# Side-chain changes in a minibinder against a TerD domain protein

The target is a TerD domain-containing protein from Bacillota. Its binding site consists mostly of loops, with exposed aromatic rings among polar and charged groups.

Target sequence: MSISLVKGQKVDLTKNNPHLSVLKVGLGWDPMRGRSMDIDASALLLNENGKLTQTKNLVYFGNKNSPCGAVVHSGDNLTGHGAGDDEVITVSLQQLPPEVHRVVFIVNIFRFFSFGRRKDFSMVNNAYIRVLDASQDEEILRYNLTEDYKGMCSIRVGEVYRYGGEWKFGAIGEGSTITSLNELVKTYE

Starting binder, 66 residues: DFLEEAVYYIASYAKYGSEGFAKWLAKRMVKEGFSKAQIERFLSRYLELIGDEEFVELVRKFLREQ

Predicted structure:
Amino acid sequence: MSISLVKGQKVDLTKNNPHLSVLKVGLGWDPMRGRSMDIDASALLLNENGKLTQTKNLVYFGNKNSPCGAVVHSGDNLTGHGAGDDEVITVSLQQLPPEVHRVVFIVNIFRFFSFGRRKDFSMVNNAYIRVLDASQDEEILRYNLTEDYKGMCSIRVGEVYRYGGEWKFGAIGEGSTITSLNELVKTYE
Amino acid sequence: DFLEEAVYYIASYAKYGSEGFAKWLAKRMVKEGFSKAQIERFLSRYLELIGDEEFVELVRKFLREQ
Repeated sequence: MSISLVKGQKVDLTKNNPHLSVLKVGLGWDPMRGRSMDIDASALLLNENGKLTQTKNLVYFGNKNSPCGAVVHSGDNLTGHGAGDDEVITVSLQQLPPEVHRVVFIVNIFRFFSFGRRKDFSMVNNAYIRVLDASQDEEILRYNLTEDYKGMCSIRVGEVYRYGGEWKFGAIGEGSTITSLNELVKTYE
Repeated sequence: DFLEEAVYYIASYAKYGSEGFAKWLAKRMVKEGFSKAQIERFLSRYLELIGDEEFVELVRKFLREQ
């Protein structure tokens, strides 16, 4: 049923699944024993040149709904959660306007509440991204992050992108030493 | 110093959703056990360094709604 992806692998989402329209993108992680990690997931809605053309196309805990309405962040960590995923981002593929060519998913460490302590993704076990068909609540694919992320404060985990009139998913897994989401996002502007 | 660095860190986020971020920040400071004095010290320093009165008032508003 679910396909396990490796770094850099790309798979079709809609080519052989004509009814797939709403994705639940689940992101999860386990901080190492005795460590508190303030990790957040976000989505960037990018044009065909890989650019963020408006600030509201960054979807995260401070801006939970894209202007187009197609990308929705599940909410903050304050309420705790159910089985498995630490955060969920919903993508309604048919509502994405034509100028949005890809949605990139990022995890990063928010540092304000532990400021002065250096944390990176080497302190995290079992990080992953998975994609579910929201209509069936069925996992379609999963990418487990198994690379060495020492010194990396953010990871571009995966992306959903247009290809040949269809949608595909790409596993990315590229870390960055950039310490704030804002500074990382500037690289797309 | 730590307070100054923390102010600039928070200011970097306000660009991408200042009302939603202010609401989230207010909730998190309470959850993390920040005292009223600690919060006001942070907000006063934020106003001094950044000058964004609207953001500071948004945070104060959401703190009152807790």

Binder helices 1 and 2 face target Tyr60, Phe61 and the loop carrying Phe110, Phe112 and Phe113. All structures and effects here are model predictions, untested by experiment. Each step modifies the reference, the best design so far, and its changes carry forward only if they improve on it.

## Step 1: Tyr9 to Gln

The Tyr9 to Gln variant's predicted engagement with the target fades. On helix 1, the tyrosine lies against target Phe110, Arg111, Phe112 and Phe115. Glutamine keeps the Arg111 contact and shifts a hydrogen bond from that residue's backbone to Phe112's, apparently too little here to replace the aromatic packing.

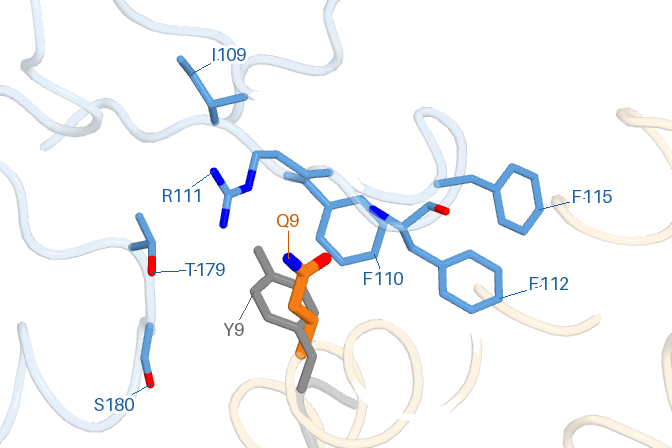
Tyr9 (gray) to Gln (orange), with target residues including Phe110, Arg111 and Phe112 in blue. Each close-up shows one of several predicted models, with close polar atoms joined by dashes; some don't hold up in repeat predictions, and the text doesn't count them.

## Step 2: Glu5 to Pro, Tyr13 to Ala

Swapped into the reference, these changes sharply impair predicted binding. The variant cannot be placed reliably. Alanine removes a ring that touches target Tyr60, Phe61, Phe110 and Leu181, while proline may distort helix 1; either could be responsible.

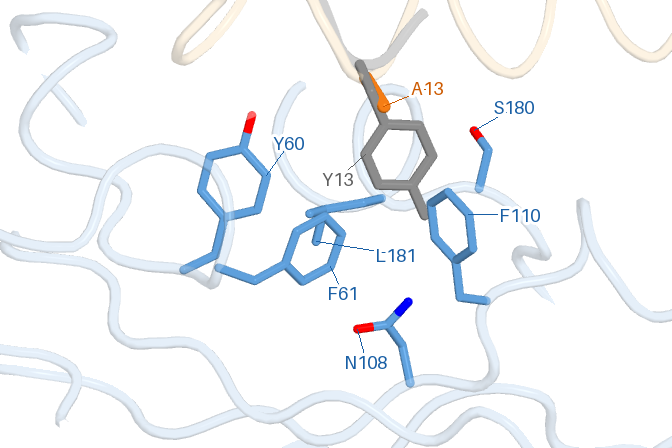
Tyr13 to Ala, with target Tyr60, Phe61, Phe110 and Leu181.

## Step 3: Phe21 to Tyr, Phe34 to Met

It would seem that this pair leaves modelled affinity lower. On helix 2, Tyr21 keeps target Phe61 but loses Phe110 and a backbone hydrogen bond to Gly62. In the binder's loop, Met34 only grazes target Phe113, where phenylalanine meets both Phe112 and Phe113.

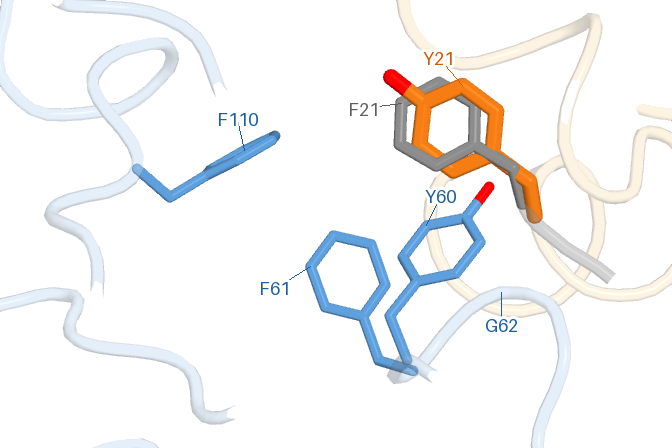
Phe21 to Tyr, with target Phe61, Gly62 and Phe110.

## Step 4: Phe21 to Tyr, Glu32 to Asn

Phe21 to Tyr with Glu32 to Asn probably impairs binding, the model suggests. Asn32 still touches target Phe113, and salt bridges appear elsewhere, but Tyr21 loses the same contacts again. The added hydroxyl is suspect, though it is not tested alone.

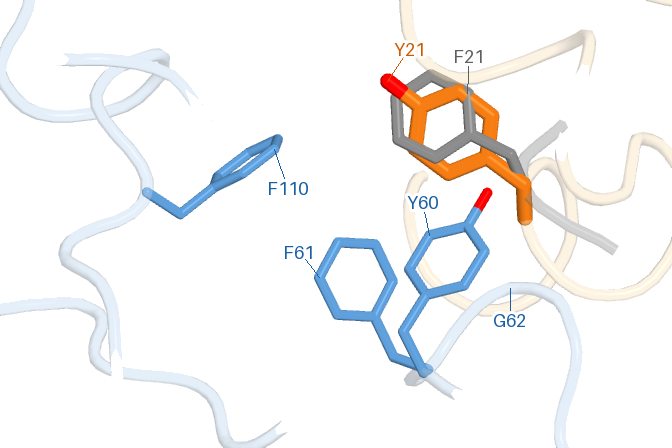
Phe21 to Tyr, beside target Tyr60, Phe61 and Phe110.

## Step 5: Ser12 to Tyr, Arg28 to Phe

With these two rings added, the modelled binder appears to bind far less tightly. No dependable arrangement emerges. Tyrosine may crowd target Asn182, and phenylalanine cannot replace the arginine's salt bridge to target Asp38.

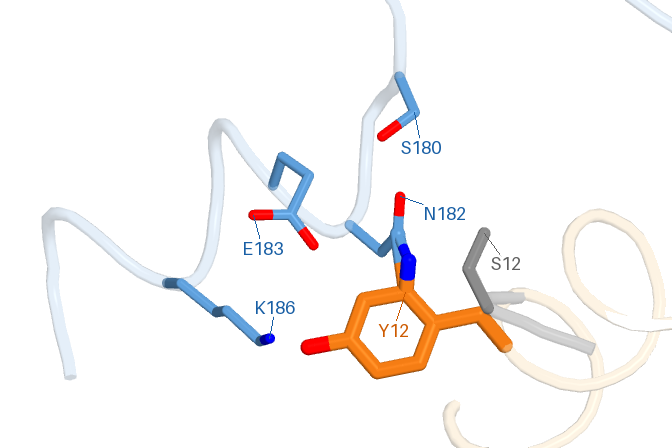
Ser12 to Tyr, with target Ser180, Asn182 and Glu183.

## Step 6: Ala6 to Gly, Glu32 to Pro

Computed for Ala6 to Gly with Glu32 to Pro: weaker binding. Glycine lacks the methyl group and scarcely reaches target Phe112, while Pro32 retains target Phe113. Both new residues tend to destabilize helices, which may contribute.

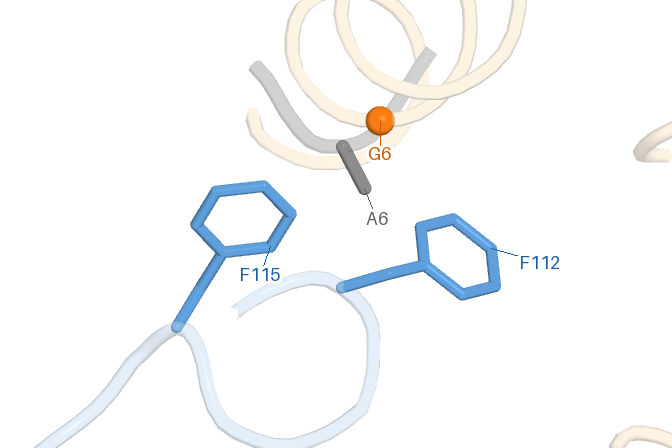
Ala6 to Gly, with target Phe112 and Phe115.

## Step 7: Glu5 to Asp, Ser12 to Gln, Arg28 to Lys

This variant's engagement is expected to fade. Asp5 and Lys28 preserve the old contacts, and Gln12 adds hydrogen bonds to target Ser180 and Glu183. Binder Glu32 now lies near target Asp38, a possible repulsion, but the contacts otherwise explain little.

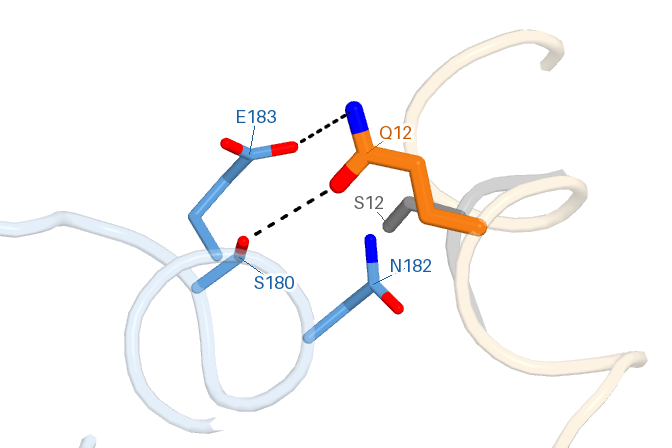
Ser12 to Gln, with target Ser180, Asn182 and Glu183.

## Step 8: Phe2 to Met, Gly20 to Arg, Lys31 to Gly

Introduced into the reference, these changes greatly impair computed binding. Arg20 brings a positive charge beside target Lys64, where repulsion is plausible. Position 2 moves from target Gly116 to Phe115, and Gly31, though off the interface, may loosen helix 2.

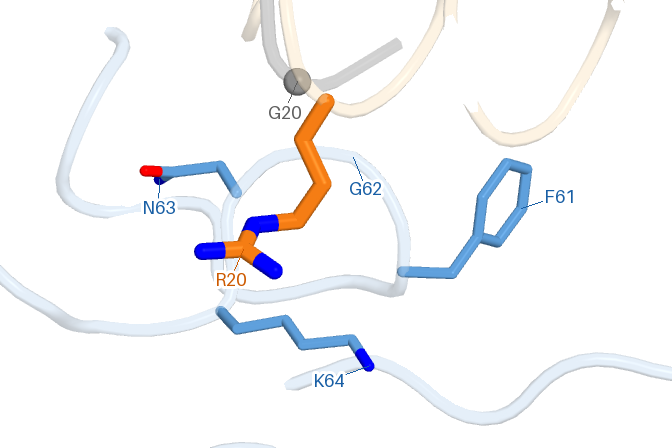
Gly20 to Arg, with target Gly62 and Lys64.

## Step 9: Tyr9 to Gly, Lys27 to Glu, Glu32 to Arg

This trio seems to leave predicted affinity much lower. Gly9 loses all the tyrosine's contacts, and binder positions 2, 5 and 6 also release the target loop. Arg32 gains a salt bridge to target Asp38, apparently insufficient compensation. Position 27 remains off the interface.

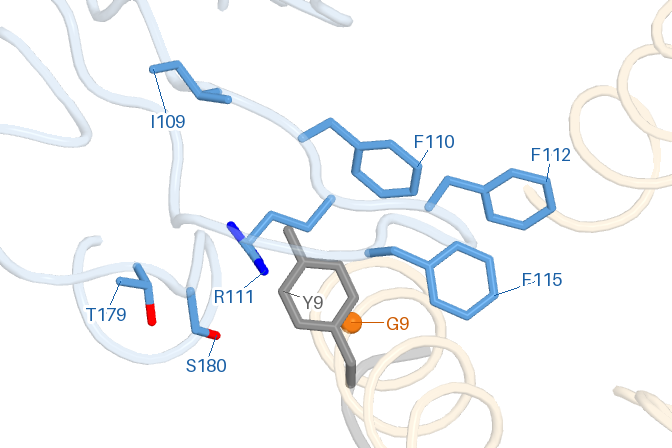
Tyr9 to Gly, with target Phe110, Arg111, Phe112 and Phe115.

## Step 10: Ile10 to Met

Ile10 to Met probably improves binding, according to the model. Isoleucine rests on target Phe112, whereas methionine reaches Phe110 and Phe113; its flexible, unbranched chain may fit better among the rings. Nearby on helix 1, Glu5 trades target Phe115 for a salt bridge to Arg111. This becomes the reference.

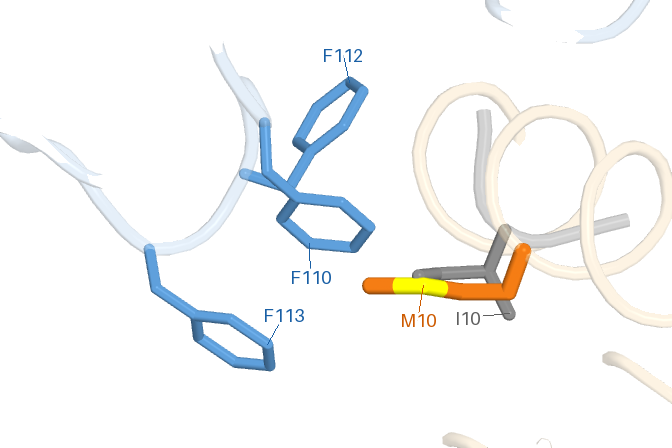
Ile10 to Met, with target Phe110, Phe112 and Phe113.

## Step 11: Ala14 to Leu

With Ala14 to Leu, the binder is predicted to bind much less tightly. Alanine brushes target Tyr60, but leucine finds no lasting partner, and binder Met10 loses target Phe113. The extra bulk may disturb how helix 1 sits.

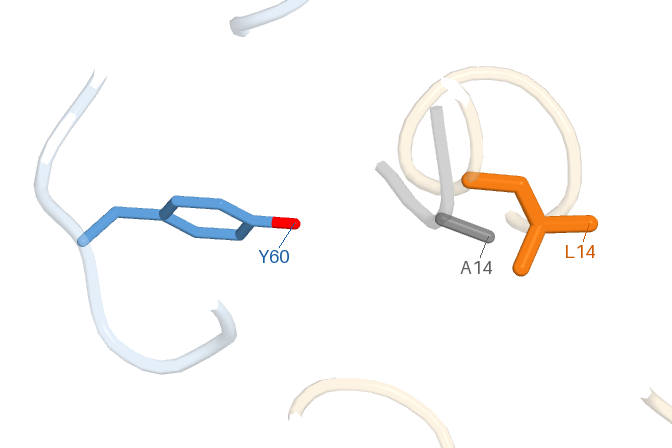
Ala14 to Leu, with target Tyr60.

## Step 12: Met10 to Leu, Tyr13 to Asp, Trp24 to Gln

Computed for these changes: far weaker binding. Leu10 keeps target Phe110 and exchanges Phe113 for Phe112. Asp13 makes hydrogen bonds but none of the tyrosine's packing, and Gln24 keeps target Phe61 while losing Phe110 and Phe113. Polar replacements probably cover this hydrophobic patch poorly.

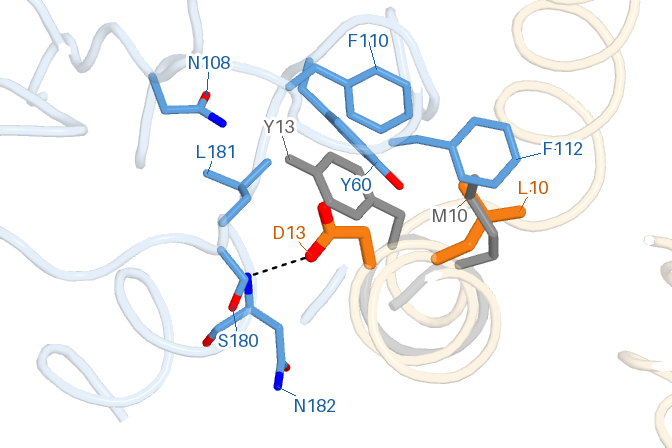
Tyr13 to Asp and Met10 to Leu, with target Tyr60, Phe110 and Phe112.

## Step 13: Phe2 to Glu, Ser18 to Leu

This variant's modelled engagement likely intensifies. Position 2 gives up target Phe112 and only skims Phe115, while position 18 makes no lasting contact either way. The contacts do not explain the gain, though glutamate suits a helix's amino terminus and leucine favors helical structure. Both join the reference.

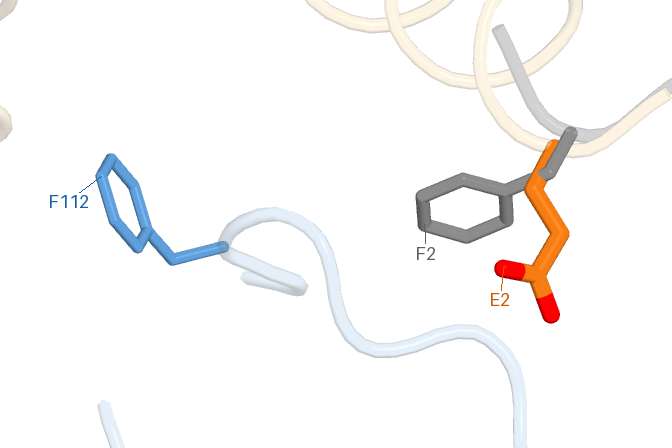
Phe2 to Glu, with target Phe112.

## Step 14: Leu3 to Ala, Tyr9 to Gln, Ala37 to Ser

Swapped into the reference, these changes boost predicted binding. Gln9 keeps target Phe110 and Arg111 and hydrogen-bonds to the backbones of Ile109, Arg111 and Thr179, plus the Thr179 side chain. Positions 3 and 37 stay off the interface.

The same glutamine loses in step 1, so its value seems to depend on the intervening or accompanying changes. All three carry forward.

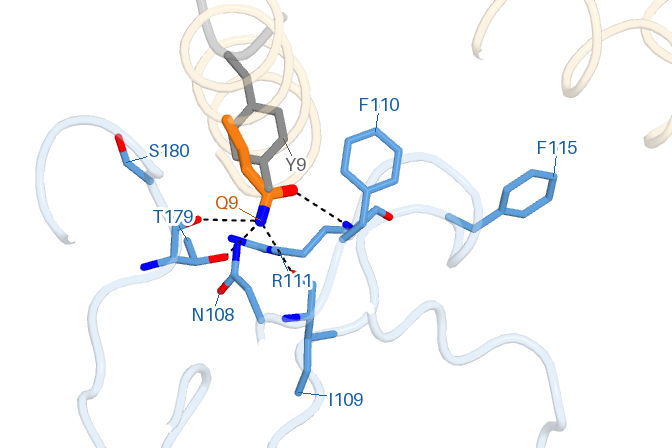
Tyr9 to Gln, with target Ile109, Arg111 and Thr179.

## Step 15: Ala14 to Val, Phe21 to Trp

It would seem that this pair leaves computed affinity far lower. The binder's placement becomes uncertain. Valine adds bulk where leucine already fares badly, and tryptophan may overfill Phe21's space against target Phe61 and Phe110.

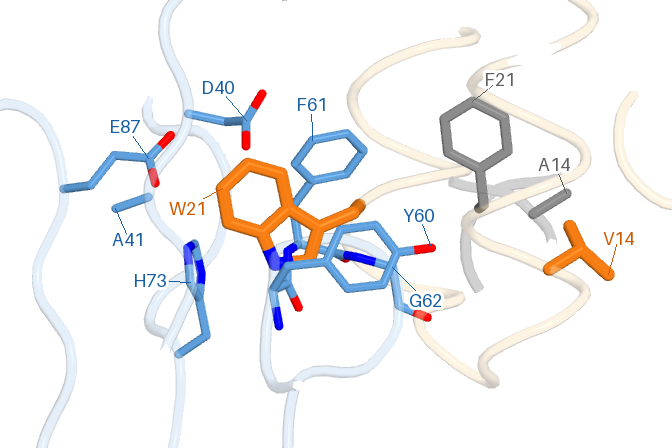
Phe21 to Trp and Ala14 to Val, laid onto the earlier design's pose, with target Tyr60, Phe61 and Gly62.

## Step 16: Glu2 to His, Gly20 to Ser, Leu25 to Met

These changes are predicted to impair binding severely. His2 adds target Arg118 to its Gly116 contact, Ser20 settles against target Gly62, and Met25 extends from target Phe113 to Phe110 and Phe112. These gains do not explain the loss. As in step 8, Gly20 is replaced, hinting that space there is tight.

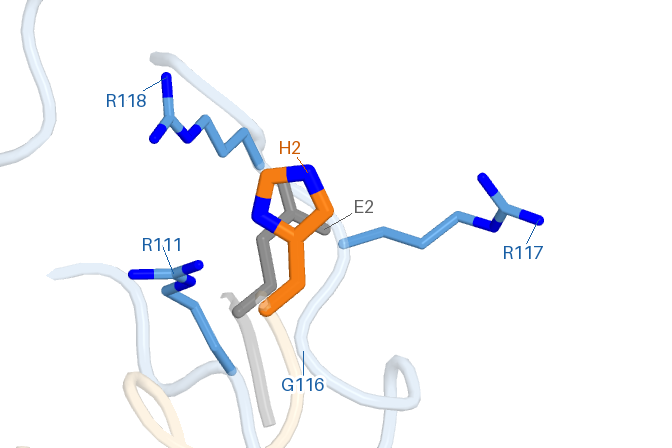
Glu2 to His, with target Gly116 and Arg118.

## Step 17: Gln9 to Thr, Arg28 to Ala

With this pair, the modelled binder appears to hold much less tightly. Thr9 touches target Phe112 but seems too short for glutamine's hydrogen bonds. Ala28 meets target Leu78 and Phe113 but forfeits the Asp38 salt bridge. Binder Glu5 also loses its bridge to target Arg111.

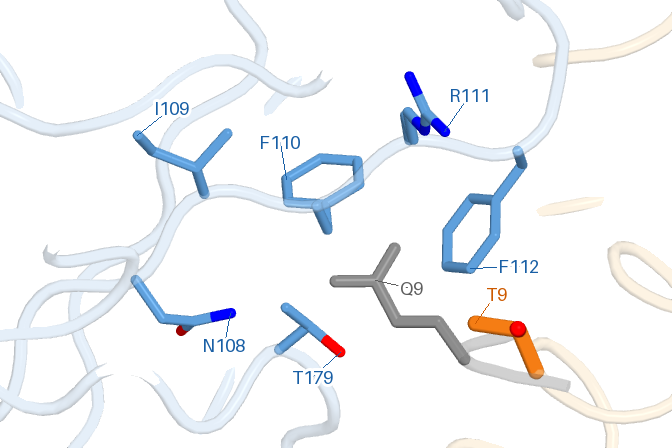
Gln9 to Thr, with target Ile109, Arg111, Phe112 and Thr179.

## Step 18: Glu2 to Trp, Tyr13 to Ile

Computed for Glu2 to Trp with Tyr13 to Ile: much weaker binding. Ile13 still meets the target's rings but lacks tyrosine's hydrogen bonds to target Asp40 and Asn108, suggesting that hydrophobic contact alone is insufficient. Position 2 shifts from target Gly116 to Phe115 and may share the blame.

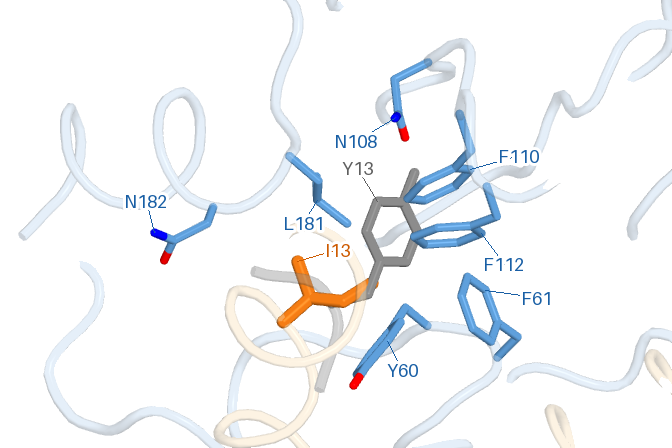
Tyr13 to Ile, with target Tyr60, Phe61, Asn108 and Phe110.

## The resulting design

The best design comes from step 14 and combines Phe2 to Glu, Leu3 to Ala, Tyr9 to Gln, Ile10 to Met, Ser18 to Leu and Ala37 to Ser. It is predicted to bind far better than the start, with a confidently modelled interface.

Final sequence: DEAEEAVYQMASYAKYGLEGFAKWLAKRMVKEGFSKSQIERFLSRYLELIGDEEFVELVRKFLREQ

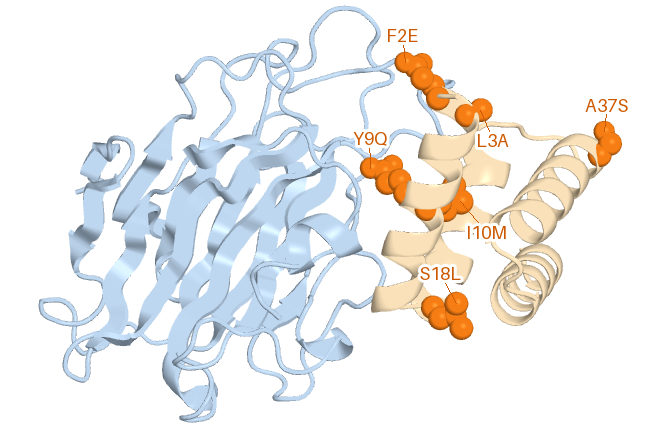
The final complex, with the target pale blue, the binder pale orange and changed side chains as orange spheres.

## What this target wants

The predictions favor hydrophobic cover for the target's exposed rings, supplied by binder Met10, Tyr13, Phe21 and Trp24, with Leu25, Met29, Phe34 and Phe42 alongside. Only Met10 is isolated as an improvement. Binder Tyr16, never varied, spans target Leu58, Tyr60 and Val185.

They also favor polar groups with the reach to find partners: binder Tyr13's hydroxyl at target Asp40 and Asn108, a positive residue at position 28 for target Asp38, and an acidic one at position 5 for target Arg111 and Arg118. Position 9 prefers tyrosine in the starting context, while glutamine serves in the final one, bridging the target's loops.

Designs fare worse with bulk at binder positions 14, 20 or 21, without the ring at 13, or with new glycine or proline in the helices, although most of that evidence comes from combined changes. Added contacts alone do not ensure better predicted binding.